Mutating a nanobody against RecX

The target is regulatory protein RecX from Aquirufa: MKSEVLQKLARYCAYQERCKWEIQVKMDSFLVLPEDQQAYLDWLEDNNYLNQERFARLFVRSKFNQKSWGRNKIKFELKRLQVSDALVQTALSELRELPYESTLESMLNEKFKHLKDLNDWAKKQKCYQYAMRKGFEPDLISLYIQQLN

The starting binder is a nanobody, numbered sequentially along its chain: ELQLVESGGGLVQAGGSLTVSCAASGRDFEDYDLGWSRQAPGKERELVAGIEDDGSTRYADSVKGRFTISRDNAKNTLYLQMNSLKPEDTAMYYCAAKLRSISDGWILDDFAYWGQGTQVTVSG

Structure prediction before any mutation:
């Protein structure tokens, strides 16, 4: 392993939590041969620069807080980032400590309030589609949609 | 895995407009957040515009209101429309890609794939 590559990777990880796939993509850009990549990944894990669980938990909190993503969208995106199914389930537990339902309710009220030139039924359909795109569960959306006025 | 090639640079008069493009080849273009950077002679490379998969955009203060970034996922293409060009906009323009992940931070070190650049020269 080359020390200059290790320093670049460590800096890359220190700036922001990275998943394994992000680090592999970065190593490809440094022309690290595939057969050499595992040694760098092992070093980064041993020195606490890389931790898939820590990444996944922060991902859940960050995307909920910054983008108001629901459980389904967060799960889909973590799987796209090649986080294992077991770690995805572990990371989703972070939502238990967050205001998940109240955020959905507030988001729906705000969306409904700003829709113009539509009857209430049409506004509710727009709100439903919006929350579905954010990845909230259909049953939970329907519950709060019925409360909109 | 993702290969990026810029085109559309050239010579333009101050106050004019120009569109540069970035063609991507490789897989999963929509998995990436994309950006444009530029490097003027004797200066450090700087990020000028970024766009996420959901269409969220951001701009450097020096280009805000004059430049528009856009993406066409069906054509695997990134665009930068540059209006009201100034001599200070003269630079090599590079497109870049990073995997969509935790941070919306737009620093050069986040990007893994880069094109070779296209020259934009603003005279007058």
């Amino acid at each position: 392993m080359k020390s200059e590559v290790l320093q670049k990777l460590a800096r890359y990880c220190a700036y922001q939590e990275r998943c394994k796939w992000e680090i592999q993509v970065k190593m490809d850009s440094f022309l690290v041969l595939p057969e050499d990549q595992q040694a760098y990944l092992d070093w980064l894990e041993d020195n606490n620069y890389l931790n898939q669980e820590r990444f996944a938990r922060l991902f859940v909190r960050s995307k909920f807080n910054q983008k108001s993503w629901g459980r389904n969208k967060i799960k889909f995106e973590l799987k796209r980032l090649q986080v294992s199914d077991a770690l995805v389930q572990t990371a989703l537990s972070e939502l238990r400590e967050l205001p998940y339902e109240s955020t959905l309710e507030s988001m729906l009220n705000e969306k409904f309030k700003h829709l113009k030139d539509l009857n209430d039924w049409a506004k509710k359909q727009k709100c439903y589609q919006y929350a579905m795109r954010k990845g909230f569960e259909p049953d939970l959306i329907s519950l709060y949609i019925q409360q909109l006025n | 895995e993702l290969q990026l090639v810029e085109s559309g640079g050239g010579l333009v008069q101050a106050g004019g407009s120009l569109t540069v493009s970035c063609a991507a080849s490789g897989r999963d273009f929509e998995d990436y957040d994309l950006g444009w950077s530029r490097q003027a002679p004797g200066k450090e490379r700087e990020l000028v515009a970024g766009i996420e998969d959901d269409g969220s955009t951001r701009y450097a203060d020096s280009v805000k209101g004059r430049f528009t970034i856009s993406r066409d996922n069906a054509k695997n293409t990134l665009y930068l429309q540059m209006n009201s060009l100034k001599p200070e906009d003269t630079a090599m323009y590079y497109c870049a890609a990073k995997l969509r992940s935790i941070s919306d931070g737009w620093i050069l070190d986040d990007f893994a794939y880069w094109g070779q650049g296209t020259q934009v020269t603003v005279s007058g």

All structures and binding outcomes here are computed predictions, plausible but unmeasured.

Trial 1. Does mutating the binder's aspartate 28 to threonine improve predicted binding?

Result: Yes, predicted binding goes up, and this variant becomes the reference, the best design so far and the base for further mutations. Neither residue at this CDR1 position steadily touches the target, so the contacts do not explain the gain.

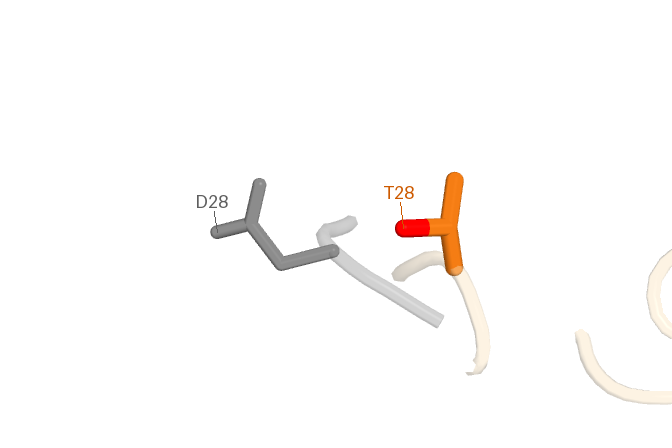
Aspartate 28 to threonine, with the old side chain gray and the new one orange; target residues, blue in close-ups, are too distant to appear. These views use one predicted model apiece and draw its polar contacts as dashes; the description keeps to bonds found in a majority of the models.

Trial 2. In which direction does isoleucine 102 to valine move modelled binding?

Result: Downward; predicted binding deteriorates. Both side chains at this CDR3 position rest against the target's Gln16, Phe55, Leu58 and Phe59. Elsewhere, binder Ser103 gains contact with target Gln16, but binder Asp31 leaves target Trp21, and binder Arg100 loses its packing and backbone hydrogen bond with target Arg80. The cost may lie in these indirect changes.

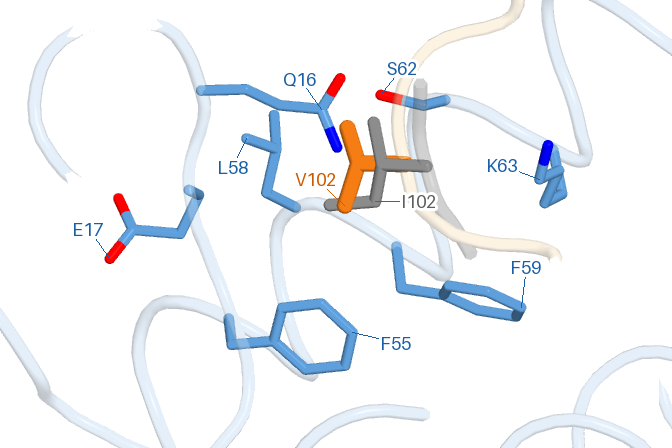
Isoleucine 102 to valine, beside target Gln16, Phe55, Leu58 and Phe59.

Trial 3. Would a variant with leucine 99 to methionine, arginine 100 to tyrosine, aspartate 109 to leucine and alanine 112 to tyrosine beat the reference?

Result: Probably not; it is predicted to fall far short. All four new CDR3 side chains find contacts, but the salt bridges from binder Arg100 and Asp109 to target Glu77 and Arg11 vanish. The pose shifts, and binder Asp31 and Asp54 lose their bridges to target Arg80 and Lys67. A new one from binder Asp104 to target Lys63 apparently cannot compensate.

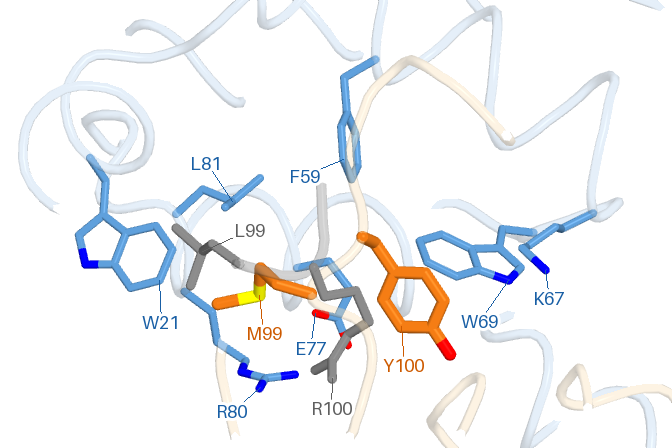
Arginine 100 to tyrosine and leucine 99 to methionine, near target Trp21, Lys67, Trp69 and Glu77.

Trial 4. How do aspartate 31 to tyrosine, arginine 100 to glycine, isoleucine 102 to glutamine and alanine 112 to serine affect the bound state?

Result: The modelled bound state is greatly destabilised, with no reliable placement of the binder. Glycine cannot keep the salt bridge to target Glu77, and glutamine brings a polar amide to a largely hydrophobic patch. Either could matter, but neither is tested alone.

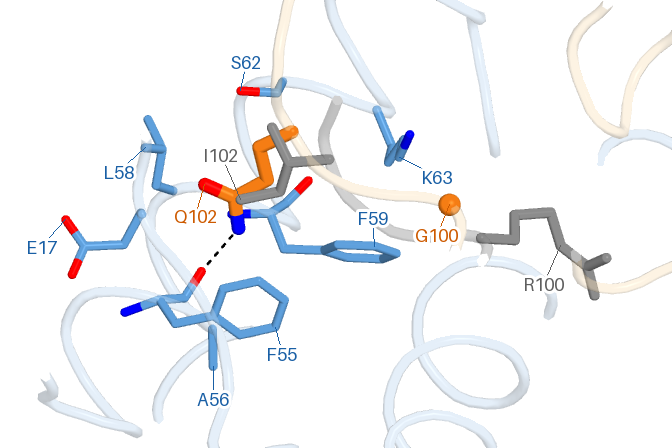
Isoleucine 102 to glutamine and arginine 100 to glycine, with target Phe55, Leu58 and Phe59.

Trial 5. Which is predicted to bind more tightly, the reference or a variant with aspartate 54 to asparagine, arginine 100 to histidine and aspartate 109 to glutamate?

Result: The reference, by a wide predicted margin. The original residues form salt bridges with target Lys67, Glu77 and Arg11, respectively, while the variant's pose is too uncertain to read. Asparagine is neutral and histidine mostly so, making lost charge pairing a plausible cause.

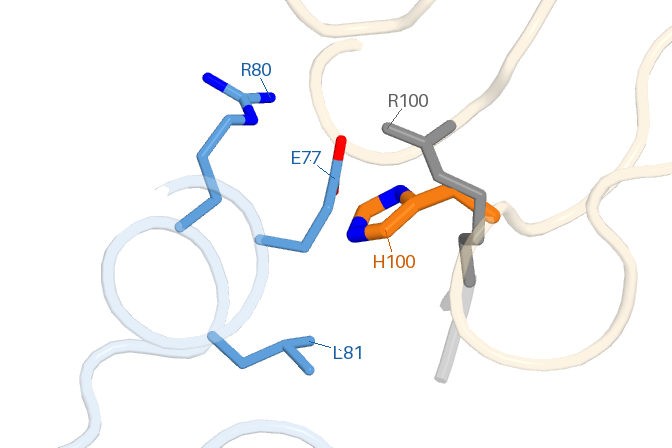
Arginine 100 to histidine, beside target Glu77, Arg80 and Leu81.

Trial 6. How does the serine 101 to threonine variant compare with the reference in computed affinity?

Result: Its predicted affinity falls far short. Threonine keeps this CDR3 serine's hydrogen bonds to target Glu22 and Lys63, and even adds contacts with target Gln16 and Leu81. However, binder Asp31 and Ala112 lose their packing against target Trp21 and Lys26. The extra methyl group may disturb how the loop sits.

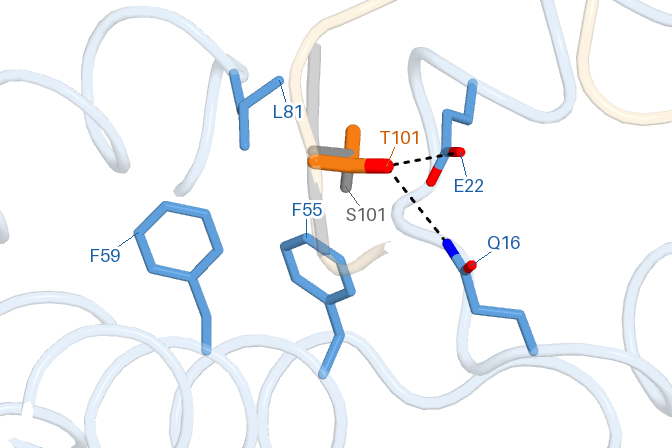
Serine 101 to threonine, among target Gln16, Glu22 and Leu81.

Trial 7. Is serine 101 to glutamine expected to make the binder bind better?

Result: No, it is predicted to bind far worse, and no dependable pose emerges. Glutamine can form hydrogen bonds too, so this outcome and the threonine one suggest that the site beside target Glu22 has room only for a very small side chain.

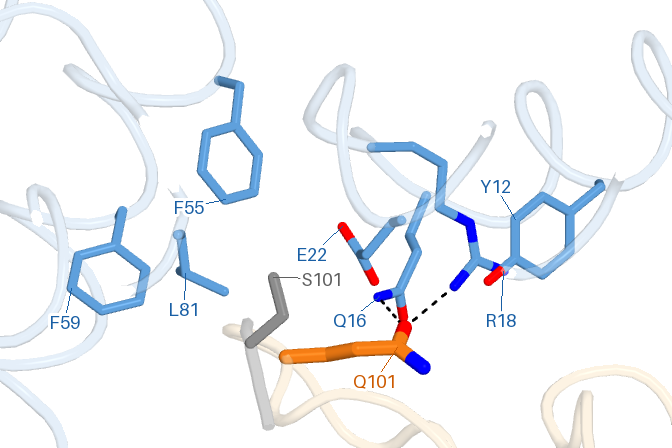
Serine 101 to glutamine, among target Gln16, Arg18, Glu22 and Phe55.

Trial 8. Which way does predicted binding move with aspartate 31 to glutamate, aspartate 110 to tryptophan and alanine 112 to asparagine?

Result: Downward; computed binding weakens. The tryptophan lies against target Tyr12 and Arg18 but gives up the salt bridge to the latter. The glutamate touches target Arg80 without the former bridge, and the asparagine keeps only target Val25. Binder Asp109 also loses its bridge to target Arg11, so the new packing seems a poor trade for the charge pairs.

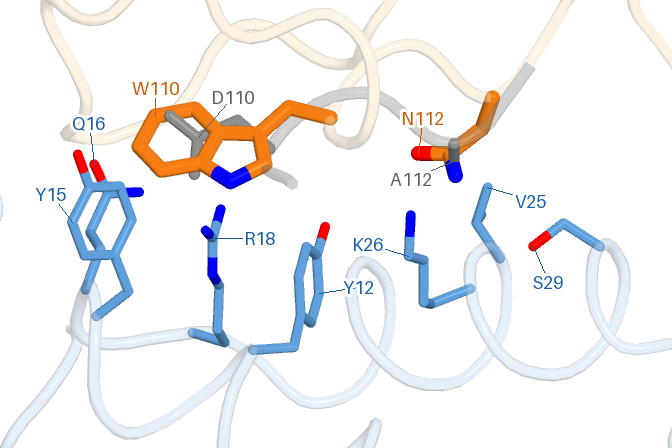
Aspartate 110 to tryptophan and alanine 112 to asparagine, near target Tyr12, Arg18 and Val25.

Trial 9. If built, would a variant with aspartate 31 to tyrosine, arginine 100 to glycine, aspartate 109 to glycine and aspartate 110 to leucine beat the reference?

Result: Probably not; it is expected to bind much more weakly, and its pose is unresolved. The mutations remove the partners of target Arg80, Glu77, Arg11 and Arg18 all at once, and two glycines may also loosen CDR3.

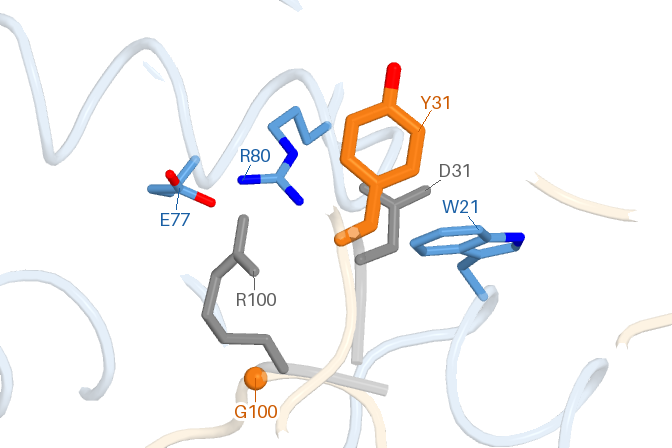
Aspartate 31 to tyrosine and arginine 100 to glycine, with target Trp21, Glu77 and Arg80.

Trial 10. What is the impact of leucine 99 to methionine, isoleucine 102 to leucine and aspartate 110 to isoleucine on the bound state?

Result: It is strongly destabilised in the prediction. Binder Met99 and Leu102 keep their predecessors' contacts, but Ile110 swaps the salt bridge with target Arg18 for packing against target Tyr15. Binder Asp104 picks up that arginine, while binder Ala112 comes away from target Val25 and Lys26. This rearrangement may account for the loss.

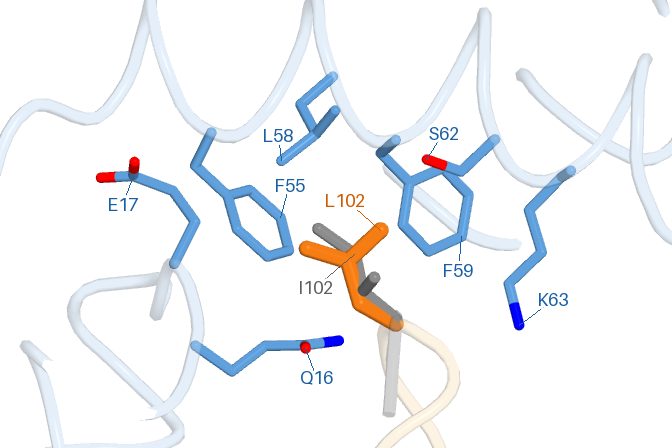
Isoleucine 102 to leucine, beside target Glu17, Phe55, Leu58 and Phe59.

Trial 11. Which is expected to hold the target more tightly, the reference or a variant with leucine 99 to isoleucine, isoleucine 102 to histidine and alanine 112 to tryptophan?

Result: The reference is far ahead in the prediction, and the variant cannot be placed with confidence. In the reference, binder Leu99 nestles against target Trp21, Glu22 and Leu81. Altered branching there, a polar ring by target Phe55 and Phe59, or added bulk by target Val25 could each spoil the fit.

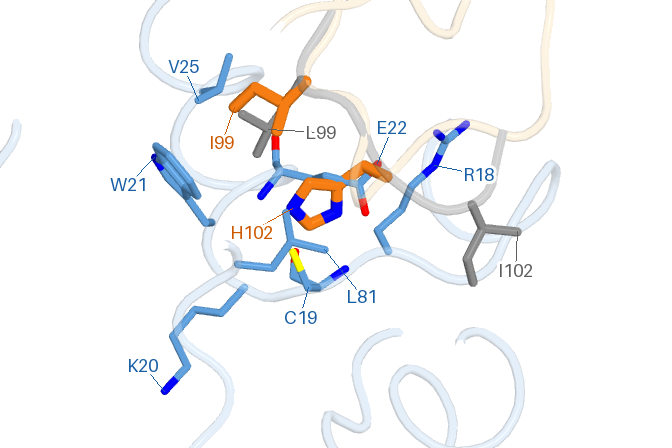
Isoleucine 102 to histidine and leucine 99 to isoleucine, laid onto the reference pose, with target Trp21, Glu22 and Val25.

Trial 12. How does a variant with aspartate 54 to asparagine, arginine 100 to glycine and isoleucine 102 to proline compare in modelled affinity?

Result: It falls far below the reference in predicted affinity and yields no trustworthy pose. The charges that pair with target Lys67 and Glu77 are gone, and proline may distort the CDR3 backbone. Their separate effects are unknown.

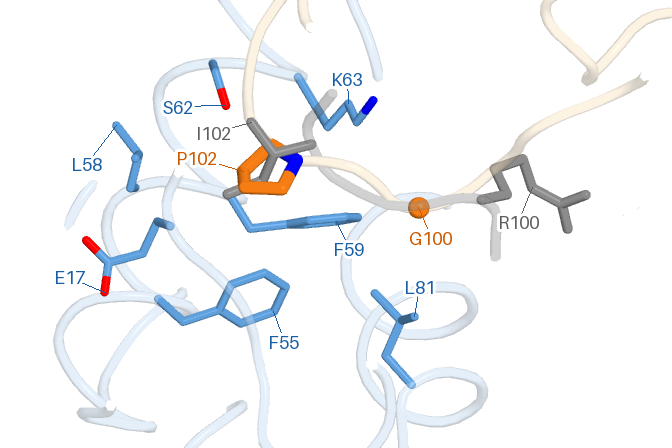
Isoleucine 102 to proline and arginine 100 to glycine, with target Phe55, Phe59 and Lys63.

Trial 13. Do glutamate 30 to serine, tyrosine 32 to phenylalanine, aspartate 53 to serine and aspartate 109 to isoleucine together improve computed binding?

Result: Yes, predicted binding rises, and all four join the reference. Binder Ile109 gives up the salt bridge to target Arg11 but lies against target Arg11, Tyr12 and Tyr15, keeping the backbone hydrogen bond to target Lys26. A hydrophobic side chain plausibly suits those aromatic rings. The other three positions make no lasting contact before or after, though they may contribute indirectly.

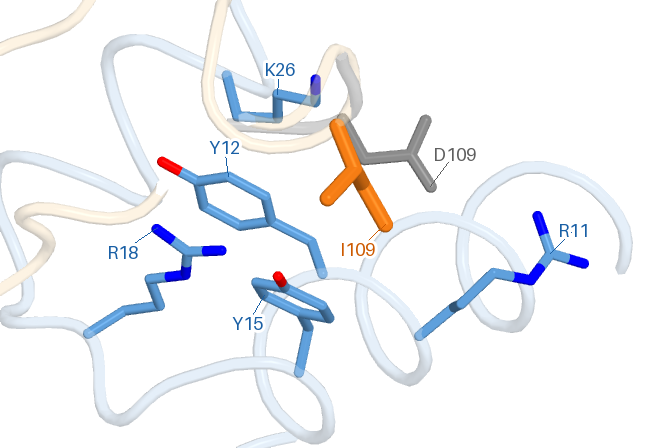
Aspartate 109 to isoleucine, among target Arg11, Tyr12, Tyr15 and Lys26.

Trial 14. In which direction do aspartate 31 to tyrosine, isoleucine 102 to valine and glycine 105 to glutamate shift predicted binding?

Result: Upward; modelled binding improves, and all three are carried forward. Binder Tyr31 stays against target Trp21 and Arg80, surfaces that suit a ring, though the salt bridge goes. Binder Val102 keeps the hydrophobic patch and adds backbone hydrogen bonds to target Gln16 and Lys63, while position 105 still has no steady partner. Binder Ser30, Phe32 and Asp54 gain contacts with target Arg80, Val25 and Lys73, respectively, as binder Arg100 leaves target Arg80. Since valine alone lowers predicted binding in trial 2, its effect seems to depend on the surrounding sequence.

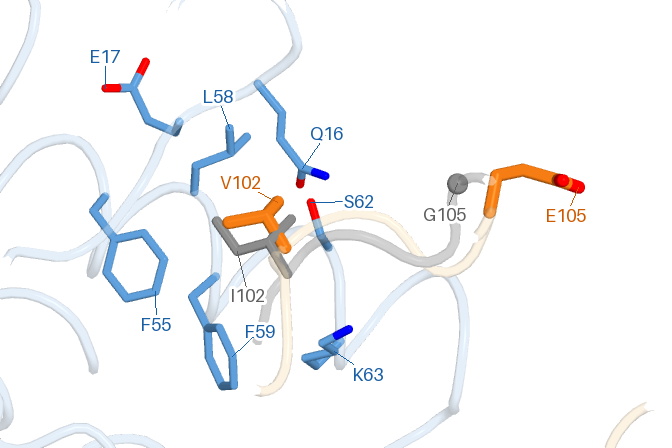
Isoleucine 102 to valine and glycine 105 to glutamate, with target Gln16, Phe55, Phe59 and Lys63.

Trial 15. Would an aspartate 110 to serine variant beat the reference?

Result: Probably not; its predicted binding is far weaker. The aspartate forms a salt bridge with target Arg18 and a hydrogen bond with target Gln16, whereas serine only grazes target Tyr12 and Arg18. This lone mutation points to a need for the carboxylate, consistent with trials 8, 9 and 10.

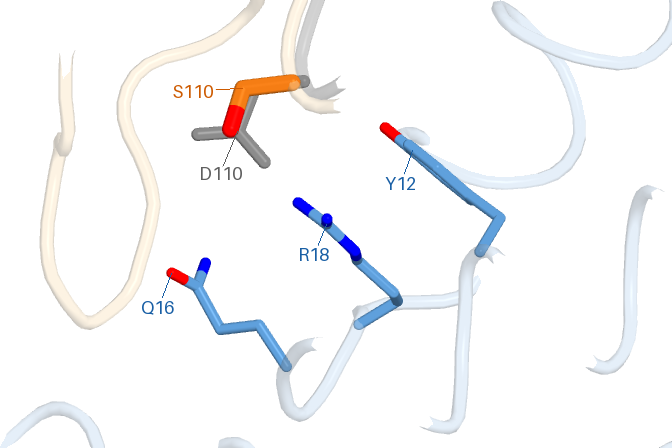
Aspartate 110 to serine, beside target Tyr12, Gln16 and Arg18.

Trial 16. What do serine 101 to threonine, isoleucine 109 to aspartate and alanine 112 to histidine do to the bound state?

Result: The computed bound state is sharply destabilised. Binder Thr101 lacks serine's hydrogen bond to target Glu22. Binder Asp109 exchanges packing against target Arg11, Tyr12 and Tyr15 for a salt bridge to target Lys26, and binder His112 loses alanine's backbone hydrogen bond to target Ser29. Trial 6 makes threonine a suspect, but all three may contribute.

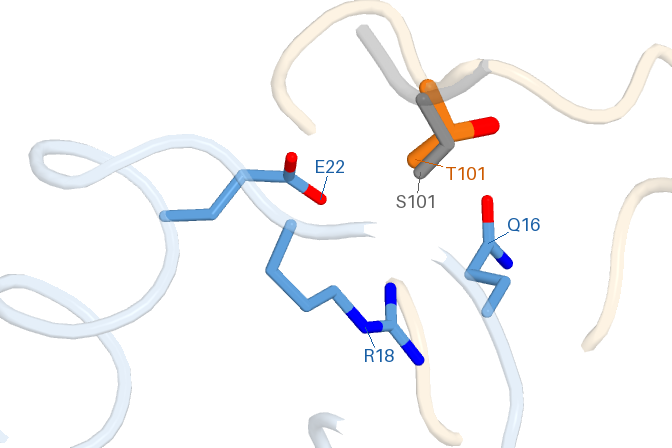
Serine 101 to threonine, near target Gln16, Arg18 and Glu22.

The best design overall comes from trial 14 and is predicted to bind far better than the start, with a confidently modelled interface. It carries Thr28, Ser30, Tyr31, Phe32, Ser53, Val102, Glu105 and Ile109.

Its sequence is: ELQLVESGGGLVQAGGSLTVSCAASGRTFSYFDLGWSRQAPGKERELVAGIESDGSTRYADSVKGRFTISRDNAKNTLYLQMNSLKPEDTAMYYCAAKLRSVSDEWILIDFAYWGQGTQVTVSG

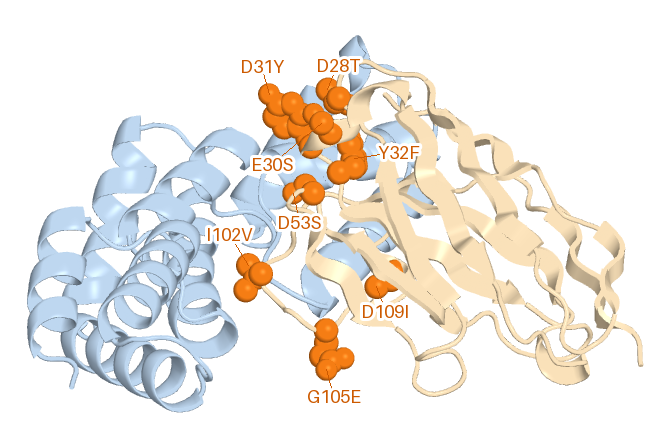
The final complex, with the target pale blue, the binder pale orange and side chains that differ from the start as orange spheres.

Against RecX, the predictions favor an interface carried mainly by CDR3. The clearest preferences, backed by single mutations, are a small serine at binder position 101, facing target Glu22, and aspartate at 110, paired with target Arg18. Binder position 102 appears to suit isoleucine or valine, depending on context, against target Phe55, Leu58 and Phe59.

Combined mutations suggest keeping binder Arg100 for target Glu77, binder Leu99 for target Trp21, and the compact binder Ala112 for target Val25 and Lys26. They are also compatible with a hydrophobic residue at binder position 109, by target Tyr12 and Tyr15, and an aromatic one at 31, by target Trp21 and Arg80. Acidic CDR2 residues at 52 and 54 complement target Lys67 and Lys73. The predictions disfavor enlarging binder position 101 or neutralising 110 and, less certainly, making 102 polar or stripping several salt bridges at once.